# Workshop: Substitutions in a Nanobody Against a Response Regulator

The target is a response regulator transcription factor from Chloroflexota.

Target sequence: MRGGDVTQVSGKEYERGIVAGQKHVLVIDDDPDFLDYVTIVLSANDYRVRTARSAGEGLEMMRQDLPDLVMLDVMISYALDGWDVSRQMQSDSRLRDIPVLIVSAIVSREDDDLLASDKGGRVDAFMSKPLEPSALLSCVAGLIRTS

Starting nanobody, numbered sequentially along the chain: QVQLVESGGGPVEAGGSLRLSCAASGRTYGINTMAWFRQAPGKEREFLSVLNWFNGRASIADSVKGRFTMSRDPAKITVYLQMNGLKPEDTAVYYCAASREFYGLGRTDPSDYGDWGQGTQVTVSS

Modelled complex:
């Protein structure tokens, strides 16, 4: 199975291959520094990572190549676009079983209500930014393992 | 700043059943995980069950598998421990715990949980 991006080989004698059964994480967030950070951490730990900077891009990418997990910032571009992604995933038979990790730098009362109910779409875990690498890795592994 | 209140304990005869409840209140947003532990006199706290708050999936310790089950009611912000086939060895104080982190359903150490209830006594007579 080809899972996506191949890590660039820099001065090494071997090509880094795609590992059979490599897990695929799609990260949807409009903050390029956050996307870079998460990509570095997850790729170094044998995940295939793809990134999207908008809700529409993220939905298109996941329909083309189903991820094992979606990391989703609820504050994409303008208020609550992230919740719309989660709701669309819930309504699509191909996507509704993919676990969703919600991430946020700020939690509002509206986010509290959506986290506490099914009205915001599928939620499987929540993390507040900034993300510590060990906590991120543990949460991602736990969600993929229990899905 | 979250309050966990267990209820439903009490005396029960061997072979009987009890359902424990743990209601959460206060700052409950961001709770990812809820768990049940118990502590018999003179023993360490023993893990019983863990539940992912958002999706309701649960795991049960092998020592009580087949007799105990964990569930939740999101509307009441409450988790339950259904205990069937109770034995005198199940006599203990039962504790509810919560964590704002999710690391999978295999986290059985009390140190993984930051919030605890006061406990409810279960006493099983022979």

Every structure and every outcome below is computed, not measured: a model predicts each interface and judges the binding from it.

## F to T at position 54, with R to P at position 107

Problem: F54 sits in the binder's CDR2 and R107 in its CDR3. A mutant changes both, to T54 and P107. Does it improve on the starting design?

Solution: The mutant falls far behind in the prediction, so the starting design remains the current lead. There, the binder's F54 lies against L115, V123, D124, A125 and F126 of the target, while R107 has no lasting contact. The model finds no placement it trusts for the mutant, so its new contacts can't be read. Threonine is smaller than phenylalanine and has no ring, which probably leaves that surface poorly covered, but the pair can't be separated.

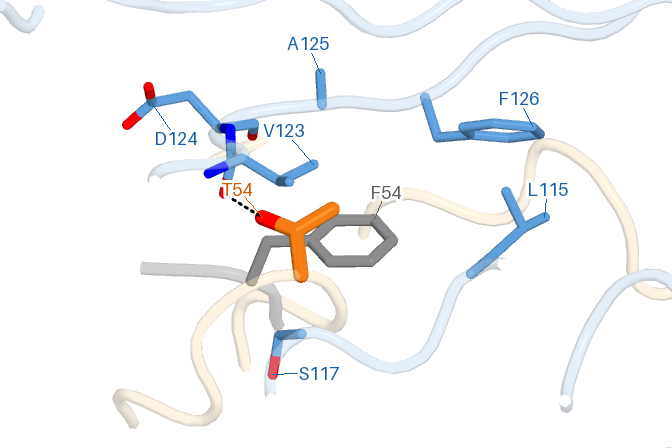
F to T at position 54, with the old side chain in gray, the new one in orange and target residues including L115, V123, A125 and F126 in blue. Only one of the repeated predictions is pictured each time, with dashes for its possible hydrogen bonds; the text counts only contacts that most of the models share.

## N to Q at position 32, with L to P at position 105

Problem: N32 is in the binder's CDR1, L105 in its CDR3. What happens when they become Q32 and P105 together?

Solution: This mutant is predicted to bind far more weakly, and the current lead is unchanged. In the lead, the side chain of N32 hydrogen-bonds to the backbone of the target's F126, and L105 rests on the target's T146. Neither contact can be traced in the mutant, because its predicted placement is unreliable. Glutamine keeps asparagine's amide but is longer, so it may not fit the same bond. Proline may matter as much; the test doesn't say.

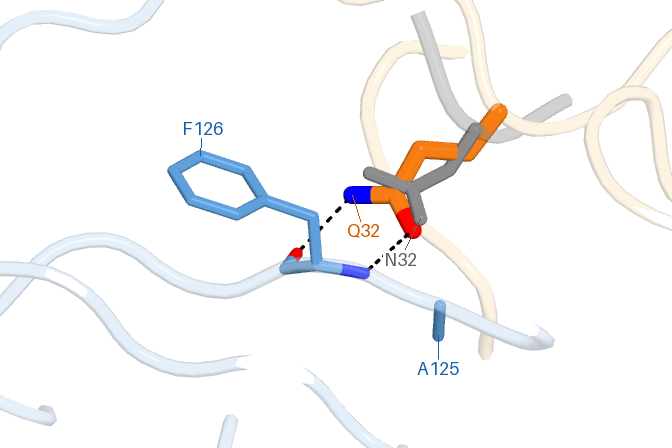
N to Q at position 32, shown with the target's A125 and F126.

## N to K at position 55

Problem: N55, in the binder's CDR2, becomes lysine. Is a longer, positively charged side chain an advantage here?

Solution: No, the substitution is predicted to be very harmful, and N55 stays in the current lead. The asparagine hydrogen-bonds to the target's D124. With K55 the model no longer settles on a dependable placement, so the fate of that bond is unknown. Lysine's charge is opposite to that of D124, yet this attraction evidently doesn't rescue the prediction. The extra length may be part of the trouble.

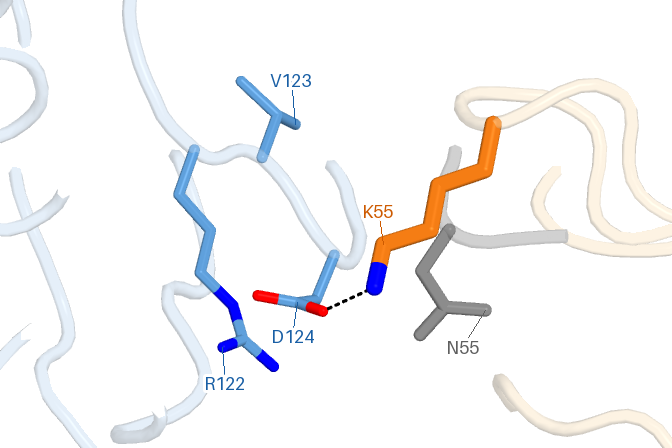
N to K at position 55, shown with the target's R122, V123 and D124.

## F to S at position 102

Problem: F102 belongs to the binder's CDR3. Can a small, polar serine take its place?

Solution: The mutant comes out far behind in the prediction, and the current lead keeps its phenylalanine. F102 lies against G142 and L143 of the target. For S102 the model offers no placement firm enough to describe. The likely reason is lost nonpolar surface: serine is too small and too polar to replace an aromatic ring beside L143.

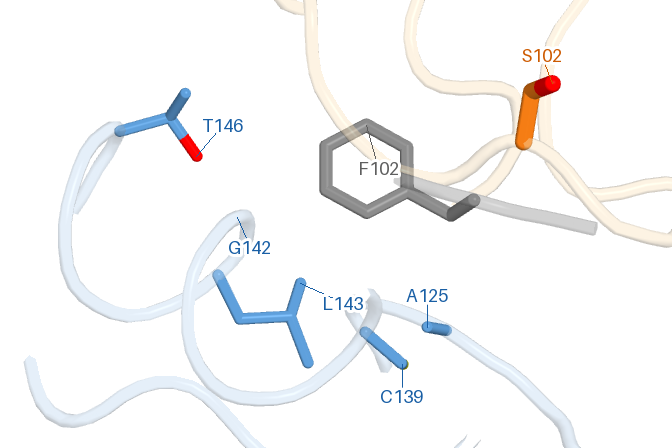
F to S at position 102, shown with target residues including C139, G142 and L143.

## Y to F at position 29, with F to Y at position 54

Problem: Two aromatic side chains are exchanged for close relatives. In the binder's CDR1, Y29 loses its hydroxyl; in CDR2, F54 gains one. Does either small change register?

Solution: Together they come out ahead in the prediction, and this mutant becomes the current lead. Y29 touches the target's V107 and D112; F29 keeps both and adds L115 and F126. Y54 covers the same target residues as F54 did: L115, V123, D124, A125 and F126. The binder's R57 now also lies near the target's R122, a pairing of like charges that is unlikely to help. The wider nonpolar contact of F29 may explain the gain, but the two substitutions were not tested apart.

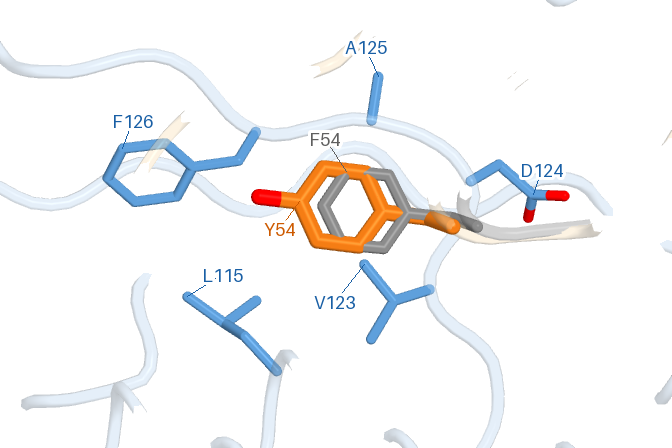
F to Y at position 54, shown with the target's L115, V123, D124, A125 and F126.

## R to W at position 57, with L to Q at position 105

Problem: R57 in the binder's CDR2 becomes tryptophan, and L105 in CDR3 becomes glutamine. Does trading charge for a ring, and a nonpolar side chain for a polar one, pay off?

Solution: There is a plain predicted loss, and the current lead stands. R57 hydrogen-bonds through its side chain to the backbone of the target's T146, and lies near the like-charged R122. W57 still rests on T146, without the hydrogen bond. L105 makes only marginal contact with T146 in this lead, and Q105 makes none that lasts. The lost bond could account for the result, but so could the change at 105.

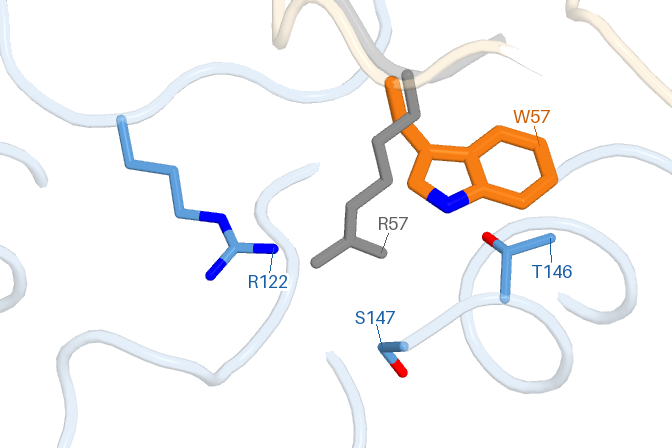
R to W at position 57, shown with the target's R122, T146 and S147.

## Y to A at position 103

Problem: Y103, in the binder's CDR3, is cut back to alanine. Is a large aromatic side chain needed here?

Solution: Apparently not: the mutant is predicted to bind more tightly and becomes the current lead. Y103 lies against the target's S138, and the much smaller A103 still does. Nearby, the binder's L105 regains its contact with the target's T146. A plausible reading is that a small side chain relieves crowding and lets the rest of the loop settle closer.

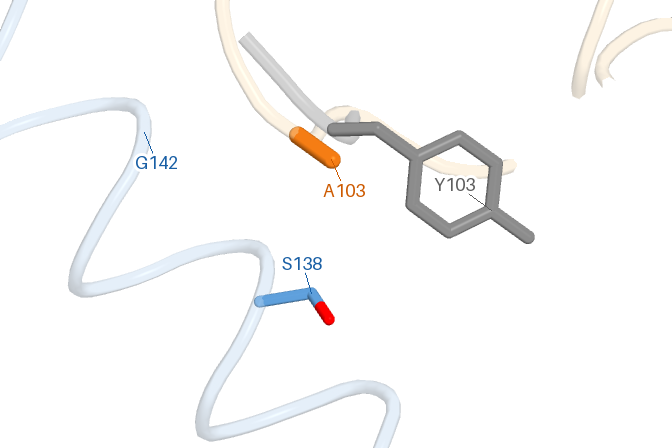
Y to A at position 103, shown with the target's S138 and G142.

## Y to F at position 54, with F to Y at position 102

Problem: Again a hydroxyl is removed at one aromatic position and added at another. Y54 in CDR2 returns to phenylalanine, while F102 in CDR3 becomes tyrosine. Are these swaps harmless?

Solution: They are predicted to be very harmful as a pair, so the current lead holds. F54 touches the same target residues as Y54, and those contacts reveal no problem. The visible change is in CDR3. F102 lies against C139, G142 and L143 of the target; Y102 gives these up and rests on S138 instead, while the binder's A103 loses its own contact with S138. The added polar hydroxyl may suit the nonpolar surroundings of F102 poorly, though position 54 could contribute.

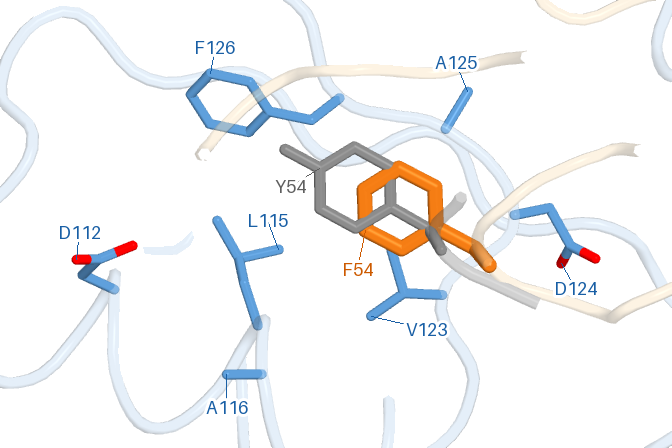
Y to F at position 54, shown with target residues including L115, V123, D124, A125 and F126.

## T to V at position 33

Problem: T33 is in the binder's CDR1 but has no lasting contact with the target. Can a substitution to valine matter?

Solution: It is predicted to be helpful, and V33 joins the current lead. Valine doesn't touch the target steadily either. Elsewhere, the binder's F102 picks up the target's A125, while L105 again loses T146. These shifts pull in opposite directions, and the contacts don't really explain the gain.

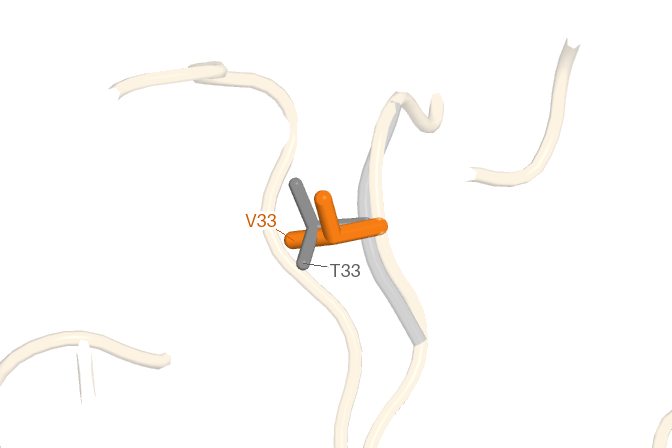
T to V at position 33, where no target residue is close enough to be drawn.

## Y to Q at position 54

Problem: Y54, in the binder's CDR2, becomes glutamine, which is polar but has no ring. Is polarity enough at this site?

Solution: The mutant is predicted to bind more weakly, by a plain margin, and Y54 remains in the current lead. Q54 still touches V123, D124 and A125 of the target, but L115 and F126 drop away. The likely cause is the missing ring, whose broad surface reaches these two nonpolar residues.

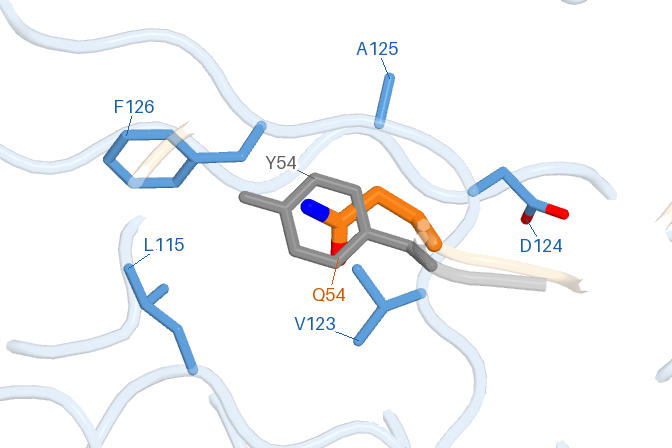
Y to Q at position 54, shown with the target's L115, V123, D124, A125 and F126.

## N to K at position 52

Problem: N52 sits in the binder's CDR2. Would lysine, longer and positively charged, do its job?

Solution: It comes out far behind in the prediction, leaving the current lead as it was. The side chain of N52 hydrogen-bonds to the backbone of the target's D124. No trustworthy placement emerges for K52, so its contacts remain unknown. Asparagine's short, uncharged amide seems to suit this spot better than a long, charged chain.

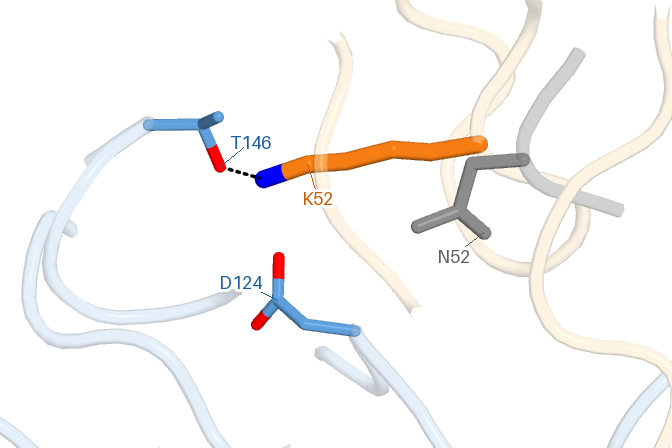
N to K at position 52, shown with the target's D124 and T146.

## G to N at position 104

Problem: G104, in the binder's CDR3, has no side chain and only grazes the target's G142 and T146. Does adding an amide create a useful contact?

Solution: It creates contacts, yet the mutant is predicted to bind far more weakly, and the current lead is kept. N104 hydrogen-bonds to the target's S138 and rests on G142; the binder's R107 also gains a hydrogen bond to S138. But the whole binder shifts, and F102 loses A125, C139 and G142. The added bulk probably displaces the loop, at the expense of F102's nonpolar contacts.

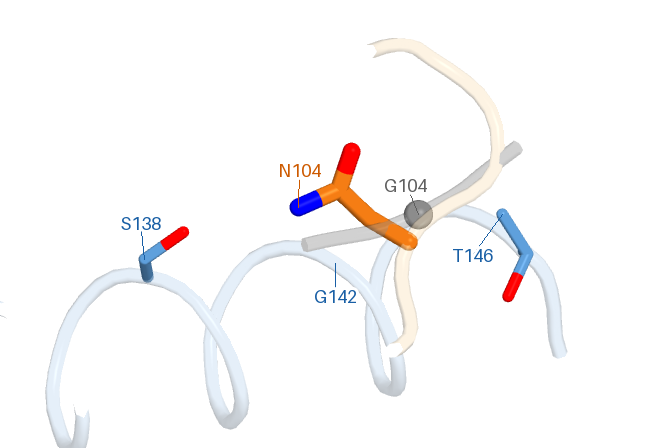
G to N at position 104, shown with the target's S138, G142 and T146.

## R to H at position 57

Problem: R57, in the binder's CDR2, is replaced by the shorter histidine. How much depends on the arginine?

Solution: Very little, it seems: the substitution is predicted to be harmless, roughly level with the current lead, which keeps R57. The arginine hydrogen-bonds to the backbone of the target's T146 and rests on that residue, while H57 has no lasting contact. Those interactions therefore appear to add little overall, perhaps because the arginine's charge sits near the target's positive R122.

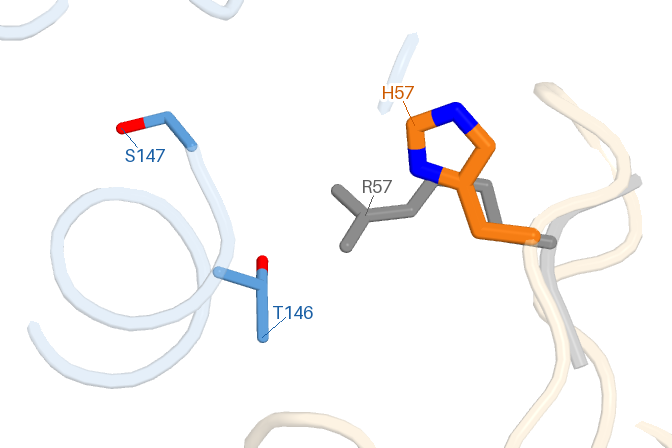
R to H at position 57, shown with the target's T146 and S147.

## N to P at position 52, with A to R at position 103

Problem: In CDR2 the binder's N52 becomes proline; in CDR3 its A103 becomes arginine. Can the interface absorb both?

Solution: The prediction is a large loss, and the current lead survives intact. N52 hydrogen-bonds to the backbone of D124 on the target. A103 rests on the target's S138, and its backbone hydrogen-bonds to R145. The mutant has no reliable placement, so neither set of contacts can be followed. Proline's side chain can't form the hydrogen bond that asparagine's does, but the large, charged arginine may be equally to blame.

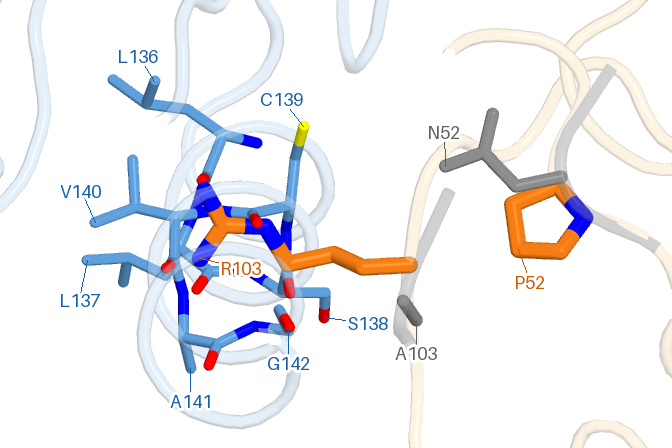
N to P at position 52 and A to R at position 103, laid onto the earlier design's pose, with target residues including S138, C139 and G142.

## R to D at position 57, with F to I at position 102

Problem: R57 in CDR2 has its charge reversed, and F102 in CDR3 becomes isoleucine, nonpolar but not aromatic. Is a nonpolar side chain sufficient at 102?

Solution: This mutant falls far behind in the prediction, and the current lead is retained. D57 loses the arginine's contacts with the target's T146. F102 lies against A125, C139, G142 and L143, whereas I102 merely grazes S138. The binder shifts, and its A103 trades S138 for L143. Isoleucine probably can't cover the surface that the flat ring covers. The histidine result shows that losing R57's contacts can be tolerated, but aspartate's negative charge is a separate matter, so the blame stays shared.

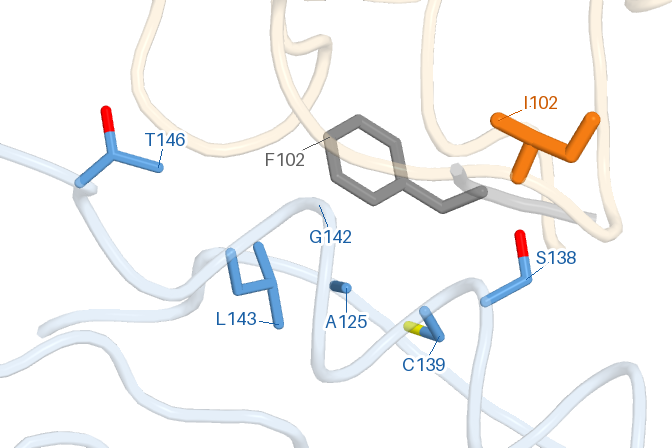
F to I at position 102, shown with target residues including A125, C139, G142 and L143.

## A to L at position 103

Problem: A103, in the binder's CDR3, grows into leucine. Does more nonpolar surface help?

Solution: It is predicted to be very harmful, and A103 stays. Alanine rests on the target's S138 while its backbone hydrogen-bonds to R145. L103 only skims S138, and the bond to R145 is no longer seen. The larger side chain probably doesn't fit in the space that alanine occupies.

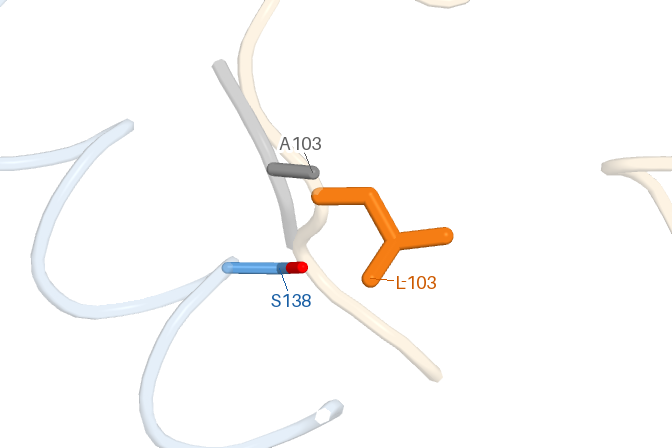
A to L at position 103, shown with the target's S138.

## The design that results

The overall best carries F29, V33, Y54 and A103, and is predicted to bind far more tightly than the starting nanobody.

Final sequence: QVQLVESGGGPVEAGGSLRLSCAASGRTFGINVMAWFRQAPGKEREFLSVLNWYNGRASIADSVKGRFTMSRDPAKITVYLQMNGLKPEDTAVYYCAASREFAGLGRTDPSDYGDWGQGTQVTVSS

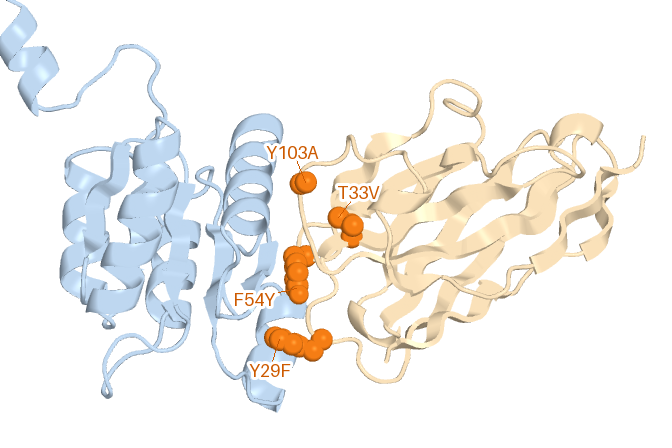
The whole final complex, with the target in pale blue, the binder in pale orange and the side chains that differ from the start as orange spheres.

## What this target wants from a binder

The predictions favor aromatic side chains at two binder positions. At 54, a ring covers the target's L115, V123, D124, A125 and F126; glutamine covers less and loses ground. Tyrosine is in the best design, but its advantage over phenylalanine was never isolated. At 102, phenylalanine suits A125, C139, G142 and L143. Serine alone fails there, and tyrosine and isoleucine fail in company. F29 adds nonpolar contact in CDR1, with its own share of the gain unproven.

Asparagines at 32, 52 and 55 serve the polar edge around D124 and F126. Lysine is strongly disfavored at 52 and 55, despite the nearby negative charge. The case against glutamine at 32 is less certain, since it came with a proline.

Where CDR3 meets S138, small is better: alanine at 103 and glycine at 104. Avoid bulk there, even when it brings new hydrogen bonds. Position 57 is more forgiving, as histidine does about as well as arginine, though tryptophan and aspartate both appear in losing pairs. Finally, V33 is a reminder that a residue without target contact can still shift the prediction, for reasons the contacts don't reveal.